# Tuning a nanobody against an ABM domain-containing protein

The surface this nanobody covered on its target, a bacterial ABM domain-containing protein, ran from a helical stretch across a proline-containing loop to the neighboring strands. Much of it was nonpolar, with charged side chains along the helices. All structures and binding outcomes described here came from computation, with no experimental measurements behind them.

Target sequence: MSVLVILELNANPGKGKDITDFLRDELKHTRGWDNCNTITVNANQEDPDNLVFVEDWDSKEQYEKYLAWRTEKGDIEQLVSLLSGPPSIRYFDNQGV

Starting nanobody: EVQLVESGGGVVQPGGSLRLSCAASGFTISSYAMYWYRQAAGIERELIAAIYRSGITLYVDSVKGRFTISRDNSENTMYLQMNSLRAEDTGLYYCARDENPYSVFPSPGDLIWGQGTLVTVSS

The two are predicted to dock like this:
């Protein structure tokens, strides 16, 4: 049973590309994490600095362990420096339809 | 025991100012990401401002330029300075702490909340 994670970011003007450029290599590590099933990063067509991450993880607990690892490396603070507003995150259970 | 106590809410005219306080106990506020949320009647709580361990501050567009989040580590207290208040700013204001000291991804179910302080903006 997996959890869908929806993470929304708002980058500083023109910085959405900086985030996706950084992620190009860093998501290779994320996708190598045993409990990460899929992750895609999507730019809003009307605002390229608005990004939505659609992620499938084995559980919320496993995702939070991954976040703690990124946080201890300092990657999360680096990400925050590129944002114009606070990120948001939501968790969804698959309904089997 | 971790506690957050908001104060400073009240009734104010449009264009006025208020400063909200969030007194923290049981932890050091500079060690955690801290947030202000607000809740208008009939609406879910919305995140409006964040201050991170590093001191970086972030705001949603609706309050940017009018509200300022800050903290005083010697008093273990977070603040929200609200200027140029509008009728749509009316609501209950909550402070919240992230469970993970390094997290920047607040999820309401994973936060520790205060009780809220009411702000009413009316003429």
């Amino acid at each position: 049973m997996s959890v869908l994670v929806i993470l929304e970011l708002n980058a500083n003007p023109g910085k959405g590309k900086d985030i996706t450029d950084f992620l190009r290599d860093e998501l290779k590590h994320t996708r190598g994490w045993d409990n990460c099933n899929t992750i895609t990063v999507n730019a809003n067509q009307e605002d390229p600095d608005n990004l939505v991450f659609v992620e499938d993880w084995d559980s919320k607990e496993q995702y939070e362990k991954y976040l703690a690892w990124r946080t201890e490396k300092g990657d999360i603070e680096q990400l925050v420096s590129l944002l114009s507003g606070p990120p948001s995150i939501r968790y969804f259970d698959n309904q089997g339809v | 025991e971790v506690q957050l106590v908001e104060s400073g809410g009240g009734v104010v005219q449009p264009g006025g100012s208020l400063r909200l306080s969030c007194a923290a106990s049981g932890f050091t506020i500079s060690s955690y990401a801290m947030y202000w949320y607000r809740q208008a009647a009939g609406i879910e709580r919305e995140l409006i401002a964040a201050i991170y361990r590093s001191g970086i501050t972030l705001y949603v567009d609706s309050v940017k330029g009018r509200f300022t989040i800050s903290r005083d580590n010697s008093e273990n207290t977070m603040y929200l300075q609200m200027n140029s208040l509008r009728a749509e700013d009316t609501g209950l204001y909550y402070c919240a702490r992230d469970e993970n000291p390094y997290s920047v991804f607040p999820s309401p179910g994973d936060l520790i909340w205060g009780q809220g302080t009411l702000v009413t903006v009316s003429s």

Numbering is sequential along each chain and follows no antibody scheme. Each trial made one or more substitutions in the binder, starting from the baseline, meaning the best design up to that point.

## CDR2 and the middle of CDR3

Trial 1 made L58E in CDR2, where the leucine lay against target V80, L83, G85 and P86. L58E left the nanobody a far weaker predicted binder, and the baseline stayed. No reliable bound arrangement emerged. The likely problem was the cost of stripping water from a carboxylate to place it on a nonpolar patch with no compensating charge.

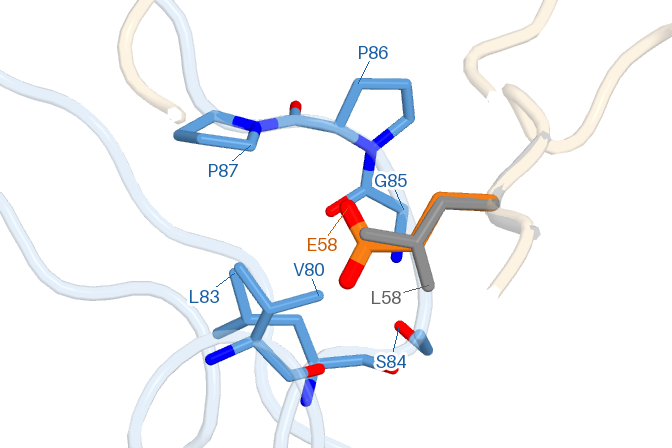
L58E is laid onto the earlier design's pose, with the old side chain gray, the new one orange, and target residues including V80, L83, G85 and P86 blue. Dashes in these pictures mark polar contacts in a single prediction; a bond that most other predictions lack is treated as absent in the text.

Trial 2 combined L58N with V104F and F105L in CDR3. Beyond the loop contacts of binder L58, V104 touched target I76 and V80, while F105 nestled among target L7, L67, I76, P87 and I89. The triple change seemed to hurt predicted binding badly and was dropped. The variant could not be placed with confidence. Added polarity at one hydrophobic patch and altered shapes at another were both plausible causes, but they could not be separated.

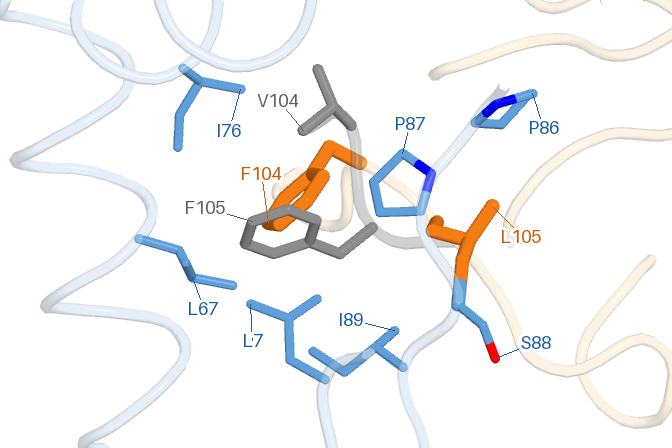
F105L and V104F are shown with target L7, L67, I76, P87 and I89.

Trial 3 introduced S54Y, Y59D and F105V. Binder S54 hydrogen-bonded to target E77, Y59 only grazed the target loop at S84 to P86, and F105 occupied its hydrophobic pocket. The thing to know about this set was that it greatly weakened the modelled interaction, so it was not kept. There was no dependable complex to inspect. Valine may have been too short to replace the ring, though either accompanying substitution could have contributed.

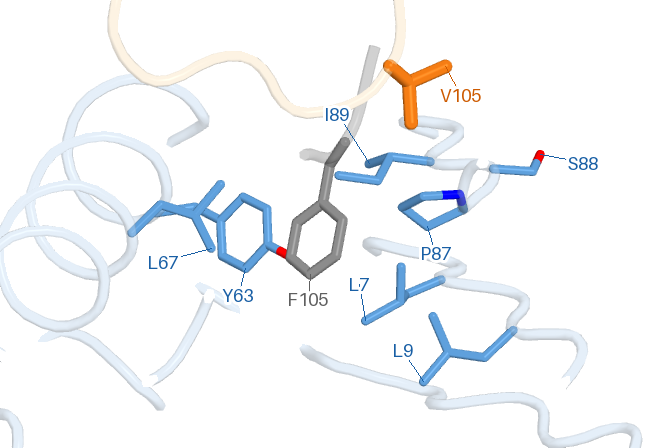
F105V is shown among target L7, L9, Y63, L67, P87 and I89.

Trial 4 put S54K, Y59H and F105I at the same sites, facing target E77, the loop and the pocket respectively. Following these substitutions, the nanobody was predicted to bind far more weakly, and the baseline held. Its position on the target was uncertain. Lysine could in principle have paired with E77, but any such benefit was apparently outweighed, perhaps by the poor fit of a branched isoleucine where a flat ring had been.

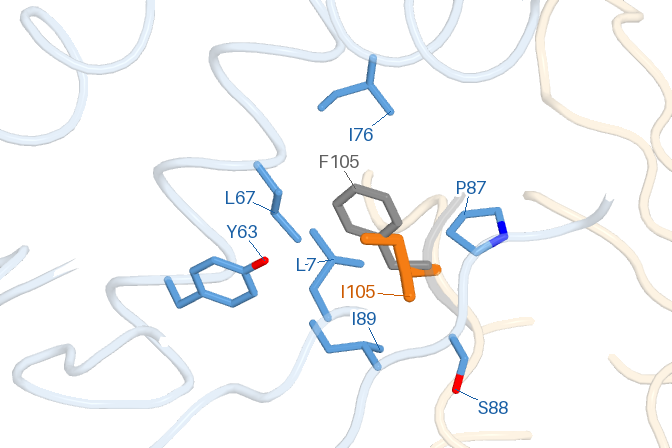
F105I is shown among target L7, Y63, L67, I76, P87 and I89.

Trial 5 made Y52F, S54T and I56L in CDR2. Binder Y52 rested on target V80, S54 bonded to E77, and I56 covered V80 and S81. Swapping in the three left a much weaker predicted binder, which was set aside. No convincing pose was found. Even conservative replacements add or move branches, and that may have disturbed the fit against the helix.

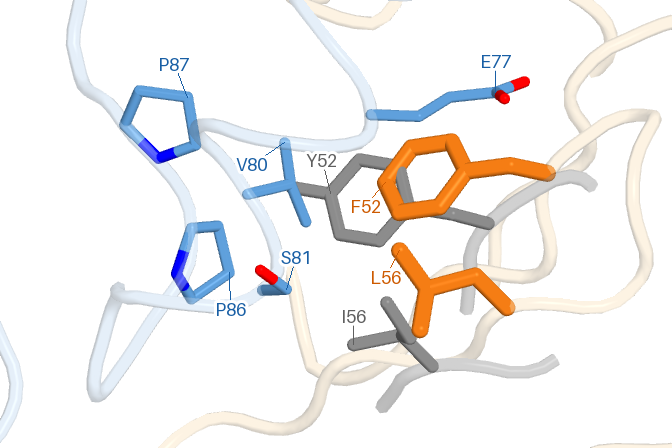
I56L and Y52F are shown beside target E77, V80 and S81.

## CDR3 along the helices and strand

Trial 6 tested S103N, at a serine with no consistent target contact. The S103N variant was about level with the baseline in predicted binding and was not adopted. The asparagine brushed target E64, L67 and Y91, and binder S107 settled against Y91. Those contacts were presumably too light to matter.

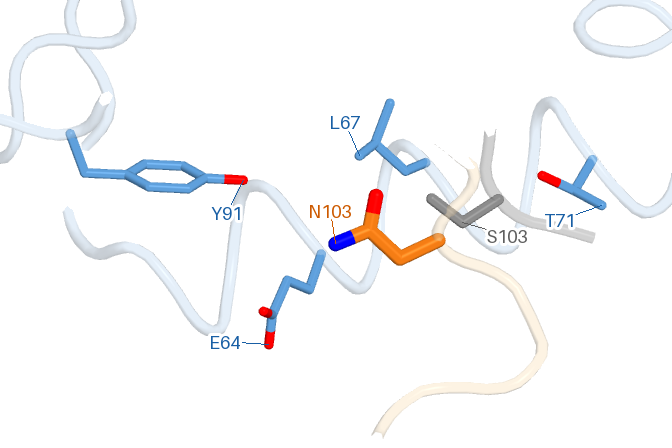
S103N is shown near target E64, L67, T71 and Y91.

Trial 7 made V104L alone, enlarging the side chain that met target I76 and V80. V104L left the nanobody a far weaker binder in the prediction, so valine stayed. The complex no longer took a trustworthy shape. Since both residues are hydrophobic, the result suggested a limit on size or shape here.

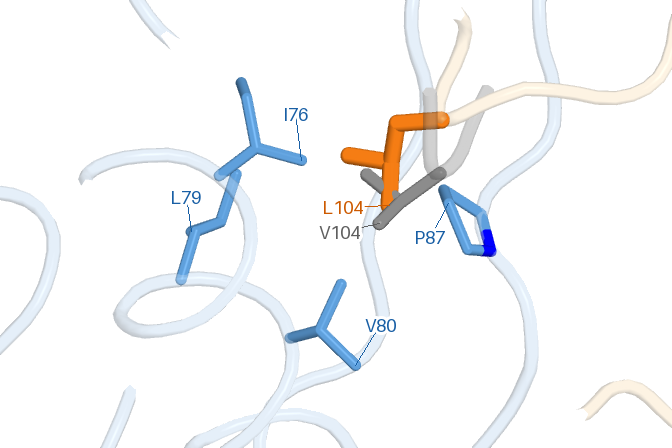
V104L is shown beside target I76, L79, V80 and P87.

Trial 8 combined S103N, S107H and P108K. Binder S107 skimmed target I89 and Y91, while S103 and P108 had no lasting contacts. The change seemed to help predicted binding, and all three substitutions entered the baseline. H107 packed against target I89 and Y91, N103 lightly touched E64 and L67, and K108 found no steady partner. A histidine ring covering more of the strand was an appealing explanation, especially as S103N alone had done little, but no variant isolated it.

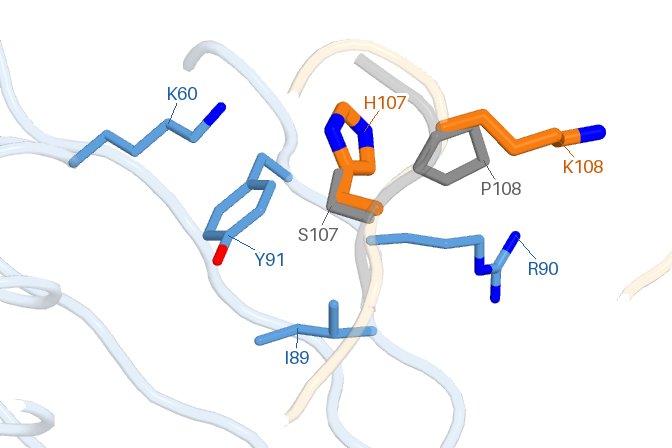
S107H and P108K are shown with target K60, I89, R90 and Y91.

Trial 9 made V104P, at a valine that in this baseline rested on target I76. The thing to know about V104P was that it strengthened the computed interaction, and it was carried forward. Proline kept the I76 contact and also reached target L67. Its compact ring probably fitted where leucine had not, and its restricted backbone may have helped hold CDR3 in a binding conformation.

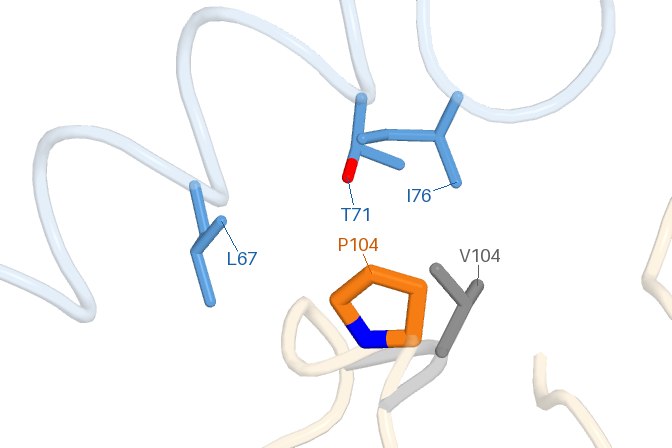
V104P is shown with target L67, T71 and I76.

Trial 10 reversed a charge with D110R. The aspartate formed a salt bridge with target K60 but also sat near the negative E64. Following D110R, the nanobody was expected to bind more weakly, so aspartate remained. Arginine bridged to E64 and now faced a like charge in K60. Contacts from binder V60 to target P86 and from binder F105 to target L79 also disappeared. The reversal traded one repulsion for another, and the longer side chain may have shifted the surrounding fit.

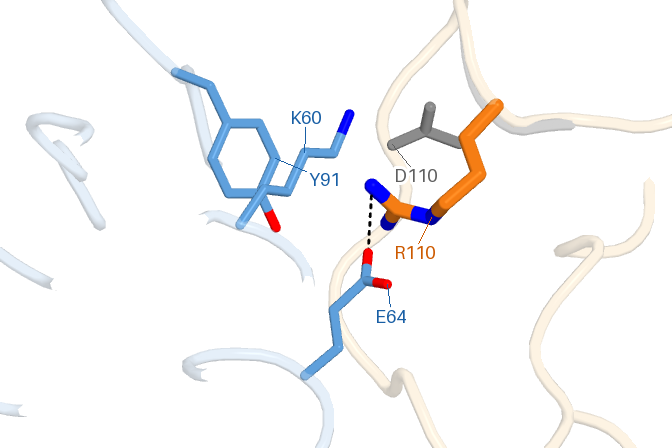
D110R is shown with target K60, E64 and Y91.

## Packing around the target's helices and loop

Trial 11 brought together I56F, Y59W and Y102R. Binder I56 lay on target V80 and S81, Y59 grazed the loop, and Y102 leaned on A68 and E72 while its backbone hydrogen-bonded to T71. Swapping these in left a far weaker predicted binder, and none was retained. Each new residue kept its predecessor's partners, and only the contact of binder V60 with target P86 was lost. The contacts did not explain so large a drop.

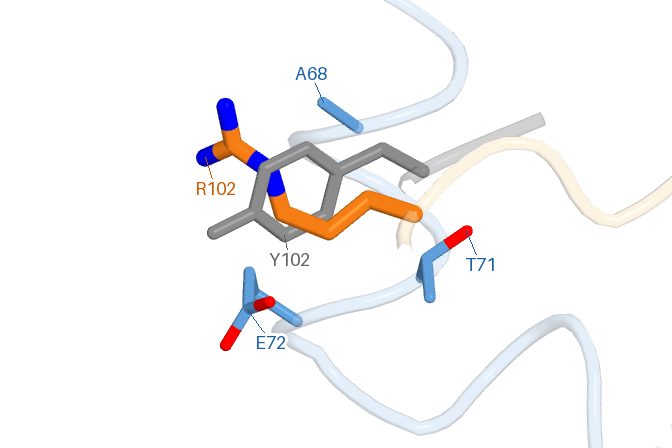
Y102R is shown beside target A68, T71 and E72.

Trial 12 made L58G, removing the side chain that covered target V80, L83, G85 and P86. The L58G variant was computed to be much weaker than the baseline and was discarded. It had no well-defined binding mode. With no charge introduced this time, the result pointed to a need for the leucine's packing itself, although glycine could also have loosened the backbone.

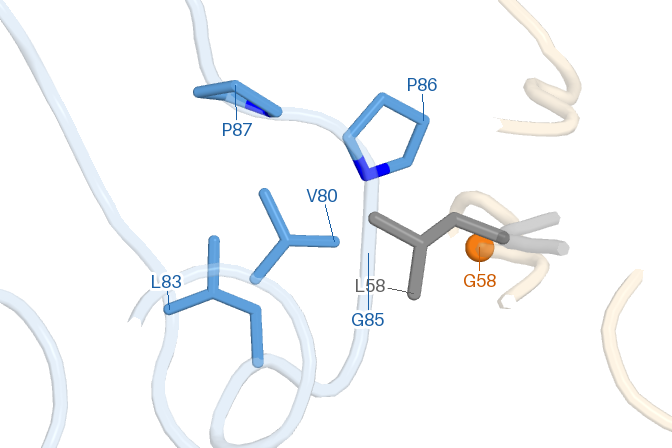
L58G is shown with target V80, L83, G85, P86 and P87.

Trial 13 tested Y52F by itself, at the ring touching target V80. Y52F left the nanobody about as good a predicted binder as before, and the baseline kept tyrosine. Phenylalanine made the same contact, so the hydroxyl appeared dispensable. This cast suspicion for trial 5 on S54T, I56L or the combination, though the baseline had changed since then.

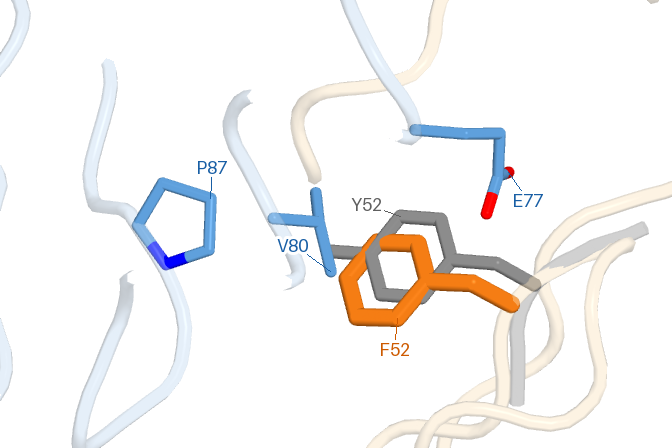
Y52F is shown near target E77, V80 and P87.

Trial 14 made F105M, where the ring now contacted target L7, L67, L79, P87 and I89. The F105M change seemed to hurt modelled binding and was not kept. Methionine held on to L7, P87 and I89 but lost L67 and L79, and binder V60 slipped off target P86. A slim, flexible chain probably filled the pocket less completely than a ring, consistent with the earlier combinations that put leucine, valine or isoleucine here.

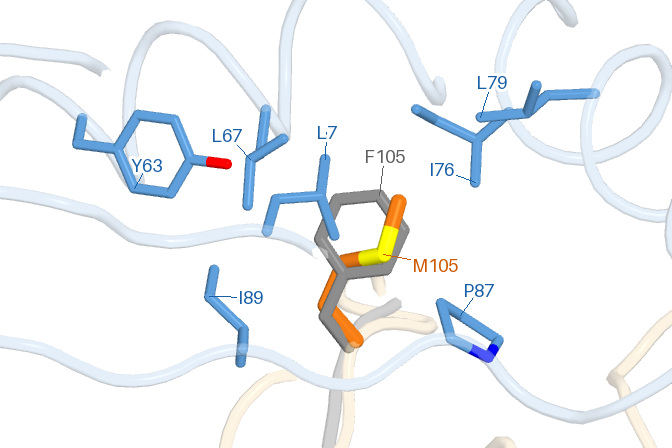
F105M is shown among target L7, L67, L79, P87 and I89.

Trial 15 combined L58N, P104I and H107A. Binder L58 covered target V80 and the loop, P104 met L67 and I76, and H107 rested on Y91. The thing to know about this trio was that it sharply weakened the predicted interaction, leaving the baseline in place. No reliable pose remained. Each substitution could have spoiled a separate packing site, so none could be blamed alone.

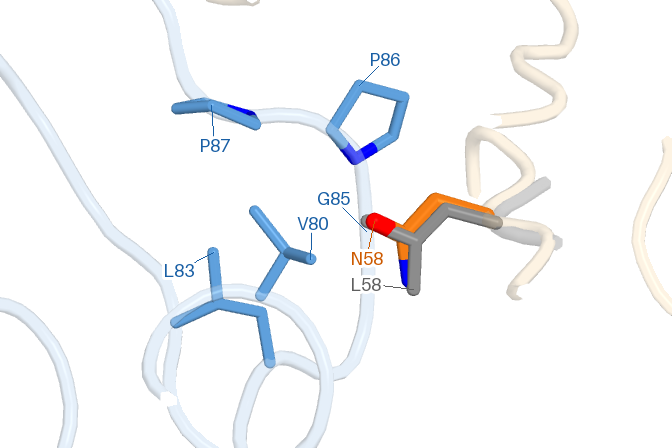
L58N is shown with target V80, L83, G85, P86 and P87.

## The first half of CDR3

Trial 16 made D98N, at a binder aspartate with no steady target contact. Following D98N, the nanobody was predicted to bind more strongly, and this became the baseline. N98 had no steady contact either, but things moved elsewhere. Binder N103 gained a hydrogen bond to target E64 and packing against L67, binder A50 met target P86, and binder F105 lost target L79. The effect was presumably indirect, with removal of the charge perhaps letting CDR3 settle differently.

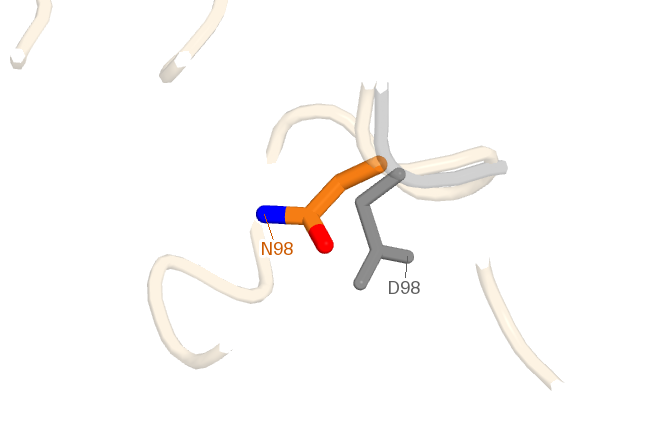
D98N is shown with no target residue close enough to be drawn.

Trial 17 tested N103I. By now the asparagine hydrogen-bonded to target E64 and Y91 and lay against L67. Swapping in N103I left a roughly equal predicted binder, so asparagine stayed. Isoleucine packed against E64 and L67 without the hydrogen bonds, while binder A50 lost target P86 and binder H107 lost target I89. Nonpolar packing may have made up for polar bonds whose net value was modest in competition with water.

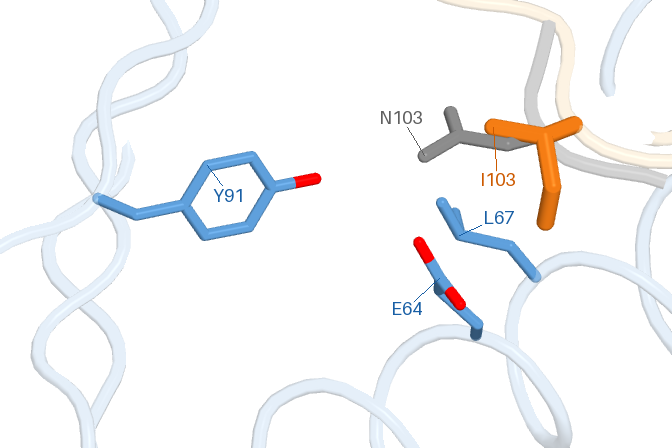
N103I is shown with target E64, L67 and Y91.

Trial 18 made N103R, replacing the same asparagine between target E64, L67 and Y91. The N103R variant was a weaker predicted binder than the baseline and was dropped. Arginine packed against E64 and formed a salt bridge with it, but gave up L67 and Y91. Binder F105 gained target I76, and binder A50 lost target P86. The charge pair apparently did not repay the cost of fitting a long side chain and losing the L67 packing that asparagine and isoleucine shared.

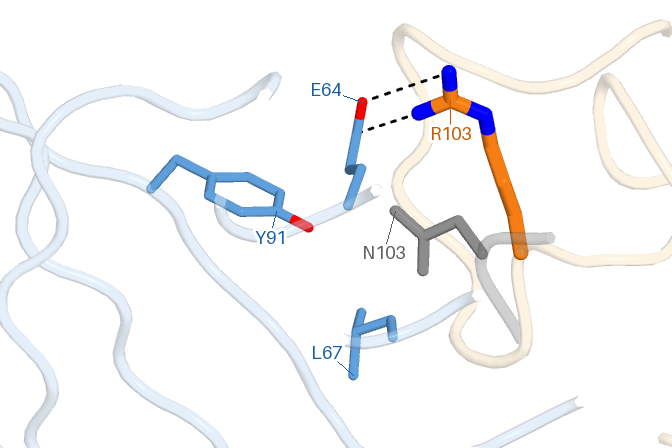
N103R is shown with target E64, L67 and Y91.

## The whole interface

The best design was the baseline from trial 16, carrying D98N, S103N, V104P, S107H and P108K. It was predicted to bind far better than the starting nanobody, and its interface was modelled with confidence.

Final nanobody: EVQLVESGGGVVQPGGSLRLSCAASGFTISSYAMYWYRQAAGIERELIAAIYRSGITLYVDSVKGRFTISRDNSENTMYLQMNSLRAEDTGLYYCARNENPYNPFPHKGDLIWGQGTLVTVSS

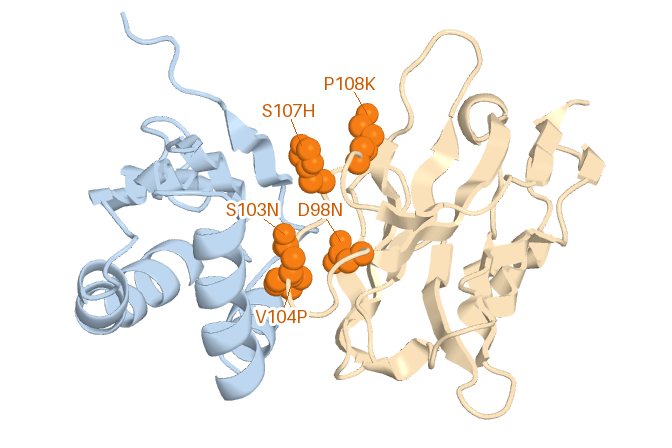
The final complex is shown with the target pale blue, the binder pale orange, and side chains that differ from the start as orange spheres.

The predictions favored two hydrophobic anchors on the binder: leucine at 58 against target L83, G85 and P86, and phenylalanine at 105 among target L7, L67, P87 and I89. Binder position 104 did best with a compact proline against target L67 and I76. Histidine at 107 covered target I89 and Y91, though its benefit was seen only in combination. Neutral asparagine was preferred over aspartate at binder 98, despite making no steady contact.

There was more freedom at binder 52, where tyrosine or phenylalanine served against target V80, and at 103, which accepted asparagine or isoleucine. Aspartate at 110, paired with target K60, was favored over arginine. Binder S54, I56, Y59 and Y102 were changed only in groups that fared poorly, so keeping them was the cautious reading.

The things to avoid, according to the predictions, were a charged, polar or missing side chain at 58, a larger one at 104, a nonaromatic one at 105, and arginine at 103 or 110, where a new salt bridge to target E64 came at the expense of existing contacts.